# Designing an antibody against a HopJ effector

The binder covers a patch where an acidic loop runs between short helices, presenting proline, leucine and methionine side chains beside a charged rim. The target is the HopJ type III effector protein of Halopseudomonas formosensis, and the binder is an antibody Fv, numbered sequentially along each chain. All structures and outcomes here are computed, not measured.

Target sequence: MTLTAEQFKSRLGTPQHRFADTLAFIEQHYHYQPSGFHNGPLYNSAEQNQGSCRLLAMAQDLGLDTQQALHCFAEHYQGVLDDPTGSEHANIRTLMQHGLEAVRFDRPPLTRR

Starting design: VH: QVQLVQSGAEVKKPGSSVKVSCKASGGTDKFKFFSWVRQAPGQGLEWMGWILAFAGKTNYAQKFQGRVIITADESSNTAYMELNSLKSEDTAVYYCAKEIRIVPESSSPPNFGIPMIWGQGTMVTVSS VL: DIVLTQTPLSLPVSLGDQASISCRSSQSLDNKKGKERFHWYLQKPGQSPKLLIYKVSNRDSGVPDRFSGSGSGTDFTLKISRVEAEDLGVYFCSQIGKKSQRTFGAGTKLELK

The predicted pose of the binder on its target:
């Protein structure tokens, strides 16, 4: 099902919203090209973590706050909340620490369809 | 530098409850992750539980499940530990501890879980 | 969950002695996450515990190089090459397991003969 931006935002934080739904929303509304990106002090190359790349770029484009961006990670964010000292999902953990405002892209990974 | 300041010593009767506070000050990050650890006189360290304050998420050691409640007030940057149904065996110094975010110099994953900064401790004495 | 067993519980020394403290884990910590979450603390008399060595072998800032940590699998060791008076106190090993639950060894009291 194709969601509007407002319908997508309203799902964030609910148990019905899954990470695959975030990726599907991005696929429906954006053209994607790989990009390197900084998430605070954490660098990701264009060959690394491109699900996070798309998600974070979409979050900035839609003007989401950090908490909304975290909920776009859905079940992966919940896994981080269950194990706060873990090292998996480094981009989620770094986003929690440094905020969406600390995300920078080497080139724009998304353009609107 | 982060500092943790705890509430003062308490003397309690068996069956009562105690609530210890821990205020963090200094360049506090958004992570806001606190643990509570106790130490009975002449004994070792015993982890009680943690709270991730901005998400309201808690986890308790099995031994304390059902008796401990850990809470936080983000606006005052203060964590609390309440222990109910006190027994003489609960006589201990109660420490809060907070993890400092250490930015990895070249590591891909952030170094969560190291190191802990400890409060000064709060002596809780349970006697009849 | 994981149990940490320290030996000895009491370690009498003379100043200038070499000291060695053992910590055995009930489960292997060989995976990357296990070693990243094994630490040593020193509690001097009348003080709160303080981080001494993190991630098995890394000295915290200000810790003298006479302290060294090593180990793998289930066996971990803290060594002091030349004990000084400020080294007296109780040493605890620590690890962080599933769901960020912590455990500590029972402690080793380093004390003068």

Each candidate modifies the incumbent, the best design so far.

## Around the target's Asp83 to Glu88 loop

Q: Heavy-chain Leu52 rests on target Pro84 and Met96, heavy-chain Phe112 lies against Arg93, and light-chain Arg37 pairs with Asp83. Is a candidate with Leu52Ser, Phe112Tyr and Arg37Trp expected to keep, gain or lose binding?

A: It is likely to lose a great deal, and no reliable complex emerges. Giving up both a nonpolar contact and a salt bridge may be responsible.

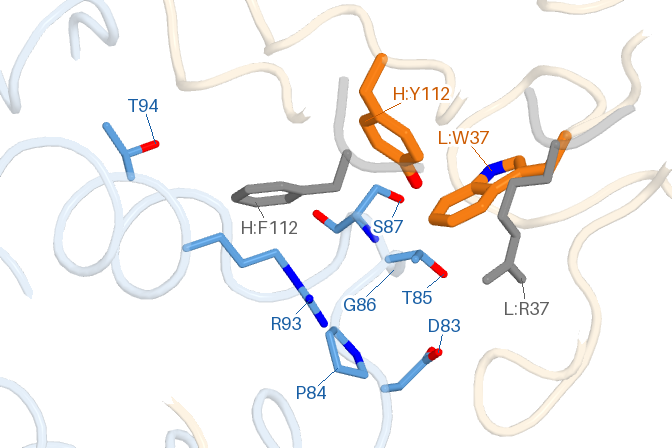
Heavy-chain Phe112Tyr and light-chain Arg37Trp are overlaid on the earlier pose near target Asp83 and Arg93, with old side chains gray, new ones orange and target residues blue. Each close-up shows one of several predicted models, with close polar atoms joined by dashes; the text follows the consensus of the predictions, so the two can differ.

Q: Heavy-chain Arg101 leans on target Gln97, light-chain Glu36 grazes Ser87, and light-chain Ser100 hydrogen-bonds to Asp83 and Thr85. Are Arg101Asn, Glu36Asp and Ser100Thr likely to harm binding?

A: Yes, they are predicted to. Thr100 preserves the hydrogen bonds, but Asn101 hardly reaches Gln97 and Asp36 falls out of contact, so the shortened side chains are the likelier cause.

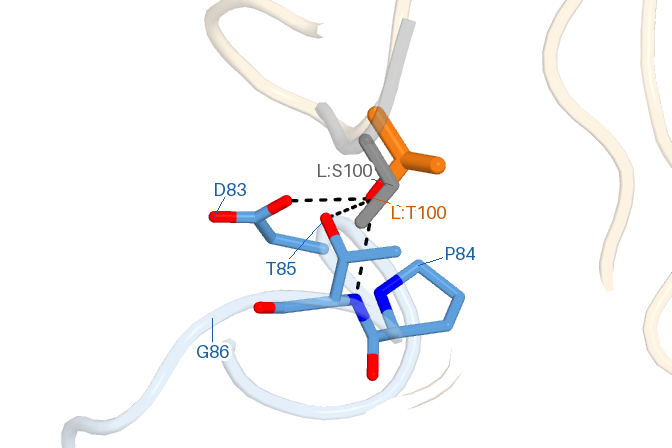
Light-chain Ser100Thr is shown with target Asp83 and Thr85.

## CDR-H2 and its neighbours

Q: Heavy-chain Asp29 and Ser108 only brush target Gln97 and Leu42, respectively. If the incumbent acquires Asp29Gly and Ser108Asn, plus Leu52Tyr over Pro84 and Met96, which way would binding move?

A: Sharply downward, most likely, with the pose left uncertain. Tyrosine may fit poorly in leucine's space, though the other changes could contribute.

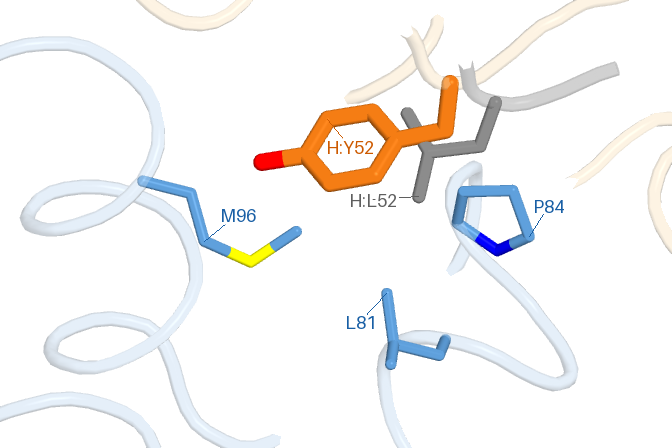
Heavy-chain Leu52Tyr is shown with target Leu81, Pro84 and Met96.

Q: Heavy-chain Trp50 and Leu52 share target Pro84, while Phe54 touches Leu70. Does a candidate with Trp50Leu, Leu52Val and Phe54Trp bind better than the incumbent?

A: No, predicted binding declines steeply, and the antibody cannot be placed reliably. All the replacements are hydrophobic, which suggests that shape matters as well as greasiness.

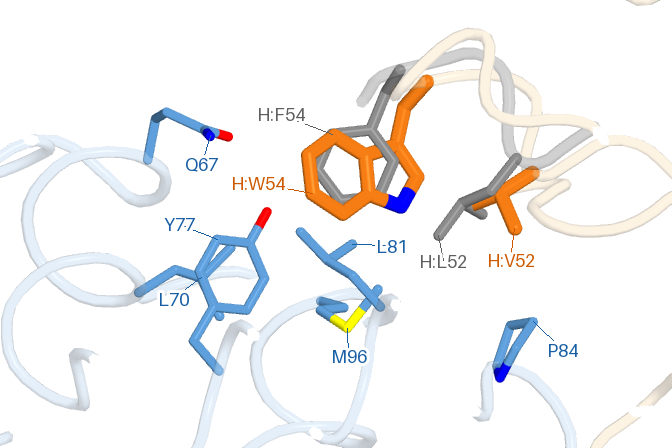
Heavy-chain Phe54Trp and Leu52Val are shown with target Leu70, Pro84 and Met96.

Q: Heavy-chain Gly113 has no stable target partner. True or false: Gly113Leu, with Leu52Asn over Pro84 and Met96 and Ser108Asp near Leu42, would boost affinity.

A: False; predicted affinity drops far, without a trustworthy pose. Asparagine is about leucine's size, but its polar amide probably suits this nonpolar spot poorly.

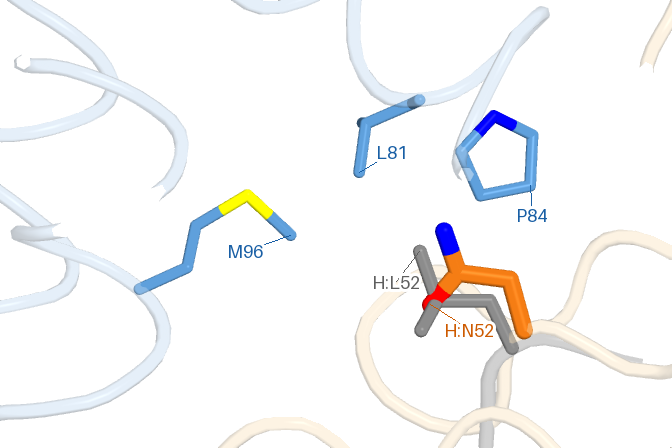
Heavy-chain Leu52Asn is shown with target Leu81, Pro84 and Met96.

## The light chain and the polar contacts

Q: Light-chain Ile96 sits against target Thr85, light-chain Lys99 skirts Asp82 and Asp83, and heavy-chain Asp29 skims Gln97. Should Ile96Gly, Lys99Asp and Asp29Gln keep, gain or lose binding?

A: A large loss is expected, and the docking becomes uncertain. Glycine removes a packing side chain, while Asp99 plausibly repels the target's aspartates.

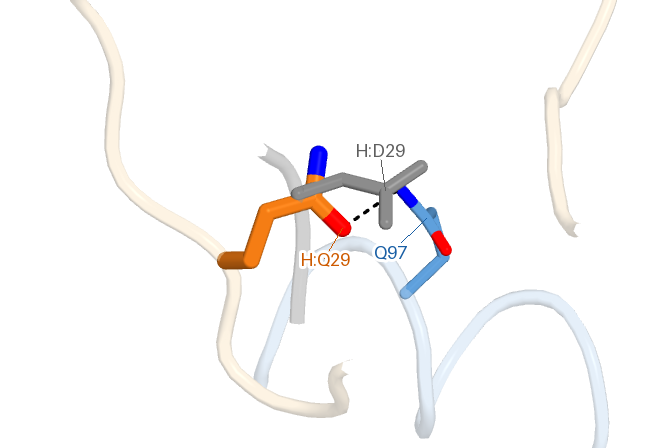
Heavy-chain Asp29Gln is shown with target Gln97.

Q: Light-chain Lys33 forms a salt bridge with target Glu88. Is Lys33Arg likely to be harmful alongside light-chain Ser100Gln, at Asp83 and Thr85, and heavy-chain Leu52Phe, at Pro84 and Met96?

A: Yes, the set is predicted to be very harmful, leaving no dependable pose. Arginine keeps the charge, so suspicion falls more on the extra bulk at positions 52 and 100.

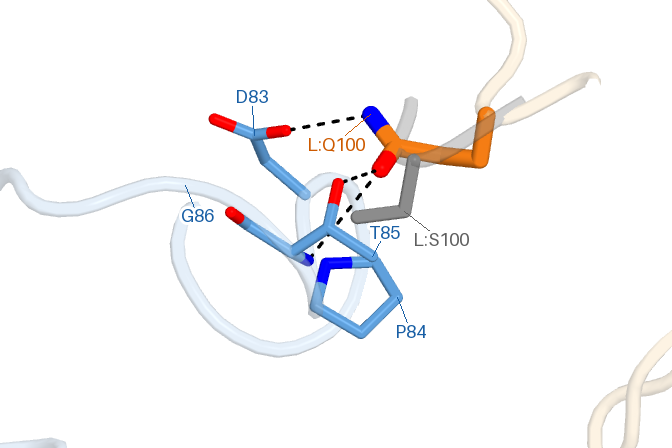
Light-chain Ser100Gln is shown with target Asp83 through Gly86.

Q: Suppose the incumbent takes heavy-chain Arg101Lys at target Gln97, heavy-chain Ser108Asp near Leu42, and light-chain Lys99Pro near Asp82 and Asp83. Where would binding go?

A: Far downward, most likely. Lys101 and Asp108 hold no lasting contact, and Pro99 stays marginal. Positive charge alone may not replace arginine's broad guanidinium group, and proline could also distort its loop.

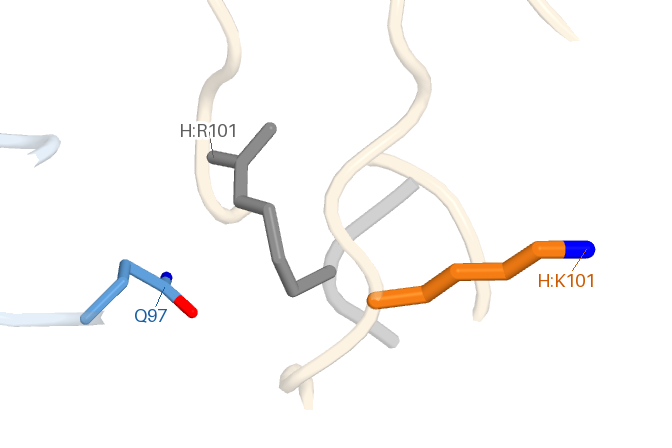
Heavy-chain Arg101Lys is shown with target Gln97.

## CDR-H2 and CDR-H3 against the helices

Q: Heavy-chain Phe54 contacts target Leu70, Pro110 contacts Ala90, and Glu105 has no regular partner. Do Phe54Met, Pro110Ile and Glu105Ser improve on the incumbent?

A: Yes, predicted binding improves, and this candidate becomes the incumbent with all three changes. Met54 settles against target Met96, Ile110 reaches Leu42, and Ser105 remains free. Flexible methionine and branched isoleucine may fit these nonpolar surfaces better, but no change can be credited alone.

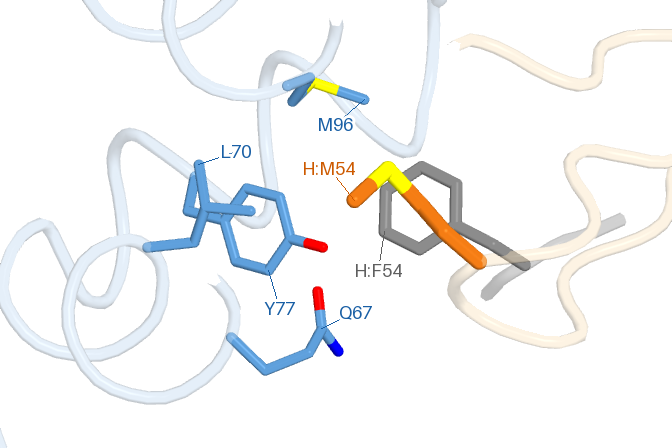
Heavy-chain Phe54Met is shown with target Gln67, Leu70, Tyr77 and Met96.

Q: Heavy-chain Phe112 now spans target Ser87, Ala90 and Arg93, heavy-chain Ala55 meets Leu81, and light-chain Gly97 lies at the edge of Asp83. True or false: Phe112Gln, Ala55Lys and Gly97Glu would raise affinity.

A: False; modelled affinity falls greatly. Lys55 still meets Leu81, but Gln112 disengages and heavy-chain Leu52 leaves Pro84. New hydrogen bonds elsewhere apparently cannot repay the lost packing, and Glu97 may repel Asp83.

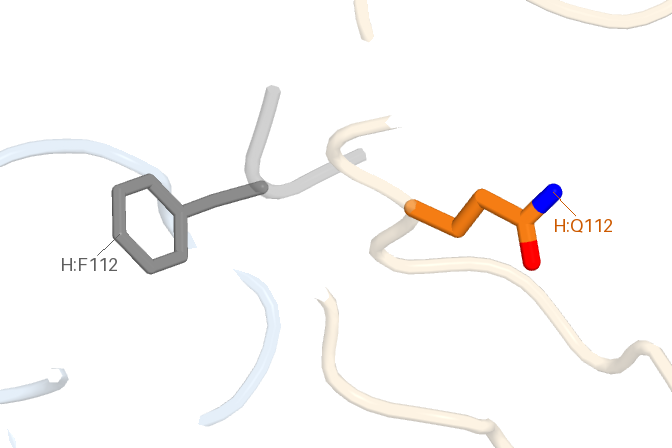
Heavy-chain Phe112Gln is shown with the old binder overlaid on the new pose, and no target residue is near enough to draw.

Q: Heavy-chain Met54 rests on target Met96. Would restoring the ring with Met54Phe, plus heavy-chain Phe112Leu at Ser87, Ala90 and Arg93 and light-chain Gly97Leu beside Asp83, keep, gain or lose binding?

A: It is expected to lose binding. Phe54 turns to Gln67 and Leu70, Leu112 shifts onto Thr85 through Ser87, and light-chain Arg37 releases Thr85. The smaller leucine seems unable to bridge loop and helix, though the reversion may also cost something.

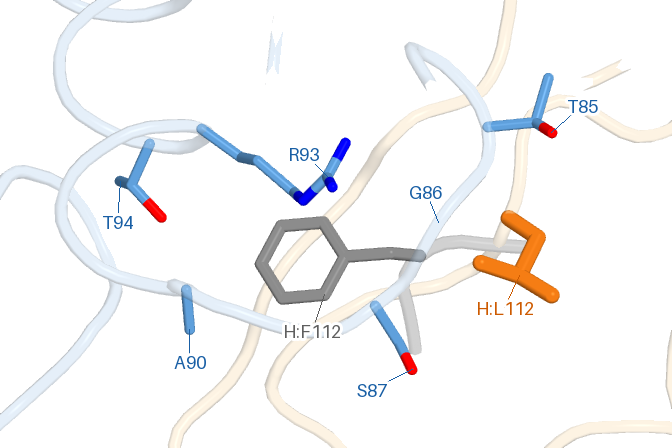
Heavy-chain Phe112Leu is shown with target Thr85, Ser87, Ala90 and Arg93.

Q: Light-chain Gly97 and Lys99 both lie at the margin of target Asp83. Are Gly97Ala and Lys99Arg, with heavy-chain Leu52His over Pro84 and Met96, likely to be harmful?

A: Yes, severely so in the prediction. His52 keeps leucine's partners and adds Leu81, and Arg99 makes a backbone hydrogen bond to Asp83, although light-chain Arg37 loses Thr85. These contacts hardly explain so large a drop; burying a polar ring is one possibility.

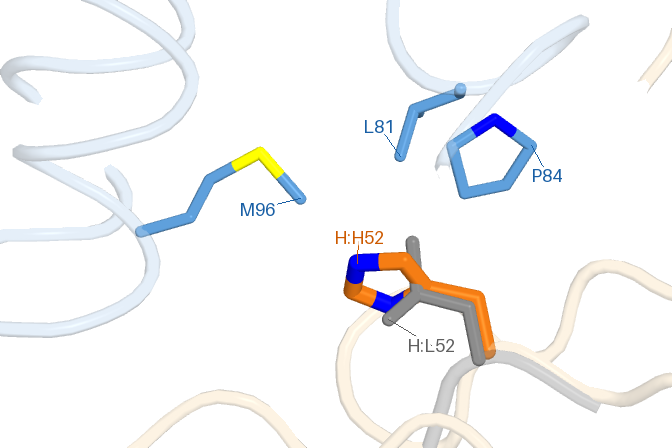
Heavy-chain Leu52His is shown with target Leu81, Pro84 and Met96.

## Around the target's Met96 and Gln97

Q: Heavy-chain Phe31 covers target Pro84, Met96 and Gln97, Val103 touches Pro41, and Gly113 stays clear. If the incumbent acquires Phe31Ser, Val103Ile and Gly113Ser, which way would binding move?

A: Upward, most likely, and all three changes pass into the new incumbent. Ser31 forms a backbone-to-backbone hydrogen bond with Met96, Ile103 keeps Pro41, and Ser113 stays clear. Heavy-chain Lys30 gains His98 and Gly99, and the Met54 backbone bonds to Gln67. Removing the ring may let CDR-H1 sit closer, though that change is not tested alone.

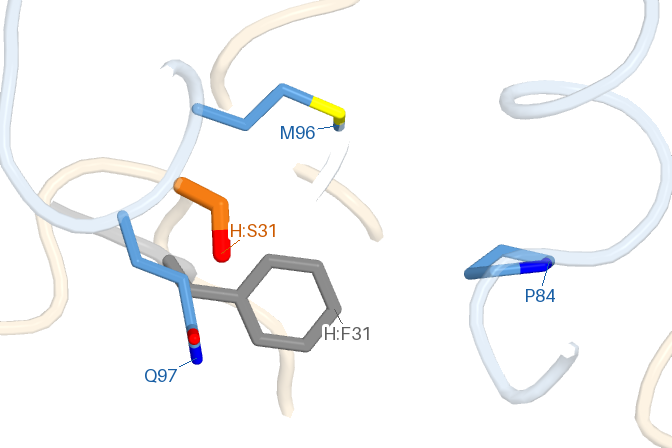
Heavy-chain Phe31Ser is shown with target Pro84, Met96 and Gln97.

Q: Heavy-chain Arg101 now hydrogen-bonds to the backbone of target Pro84 and Gly86 and lies against Gln97 and the like-charged Arg93. Heavy-chain Glu99 and light-chain Lys32 have no steady partners. Do Arg101Gln, Glu99Val and Lys32Ser improve binding?

A: No, predicted binding declines. Gln101 only brushes Arg93 and Gln97, while Val99 and Ser32 remain unengaged. Arginine's reach and hydrogen bonds probably outweigh any repulsion.

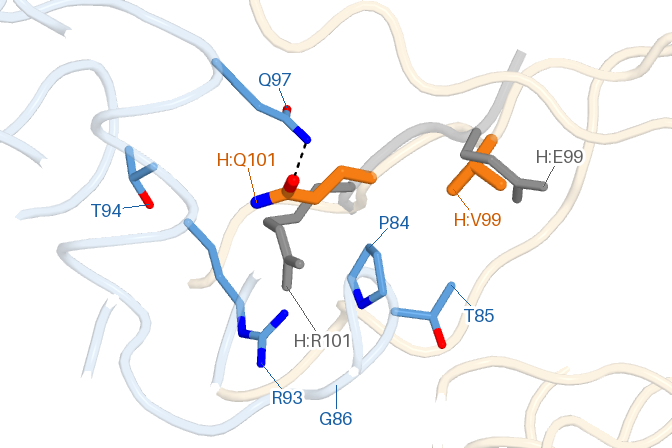
Heavy-chain Arg101Gln and Glu99Val are shown with target Pro84, Gly86, Arg93 and Gln97.

## The interface as a whole

The best design carries heavy-chain Phe31Ser, Phe54Met, Val103Ile, Glu105Ser, Pro110Ile and Gly113Ser. It has a confidently modelled interface and is predicted to bind better than the start.

Final design: VH: QVQLVQSGAEVKKPGSSVKVSCKASGGTDKSKFFSWVRQAPGQGLEWMGWILAMAGKTNYAQKFQGRVIITADESSNTAYMELNSLKSEDTAVYYCAKEIRIIPSSSSPINFSIPMIWGQGTMVTVSS VL: DIVLTQTPLSLPVSLGDQASISCRSSQSLDNKKGKERFHWYLQKPGQSPKLLIYKVSNRDSGVPDRFSGSGSGTDFTLKISRVEAEDLGVYFCSQIGKKSQRTFGAGTKLELK

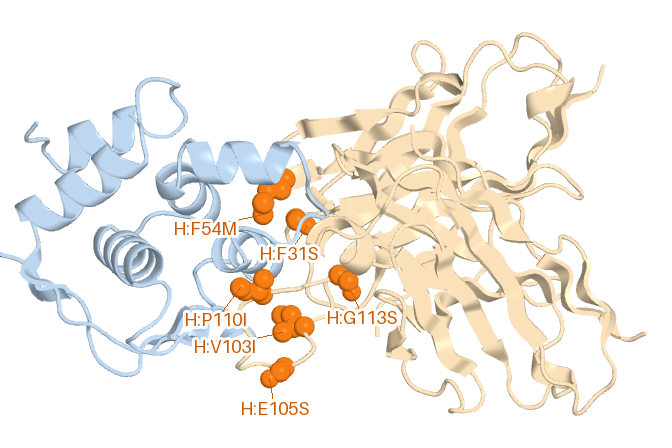
The final complex is shown with the target pale blue, the binder pale orange and the changed side chains as orange spheres.

The predictions favor a well-fitted nonpolar centre: heavy-chain Phe33, Trp50 and Leu52 on target Pro84, with Leu52 and Met54 on Met96. They also favor a small residue at heavy-chain 31, a long hydrogen-bond donor in Arg101, and the Phe112 ring against Ala90.

Around this centre, the favored design answers acids with bases: heavy-chain Lys30 and Lys57 meet Glu101 and Asp82, and light-chain Lys33 and Arg37 meet Glu88 and Asp83. Light-chain Ile96 and a small hydroxyl side chain at light-chain 100 hold Thr85.

Because changes come in groups, each preference is an inference. The predictions argue against adding acids beside target Asp82 and Asp83, against replacing heavy-chain Arg101 or Phe112, and most consistently against trading heavy-chain Leu52 for anything smaller, polar or aromatic.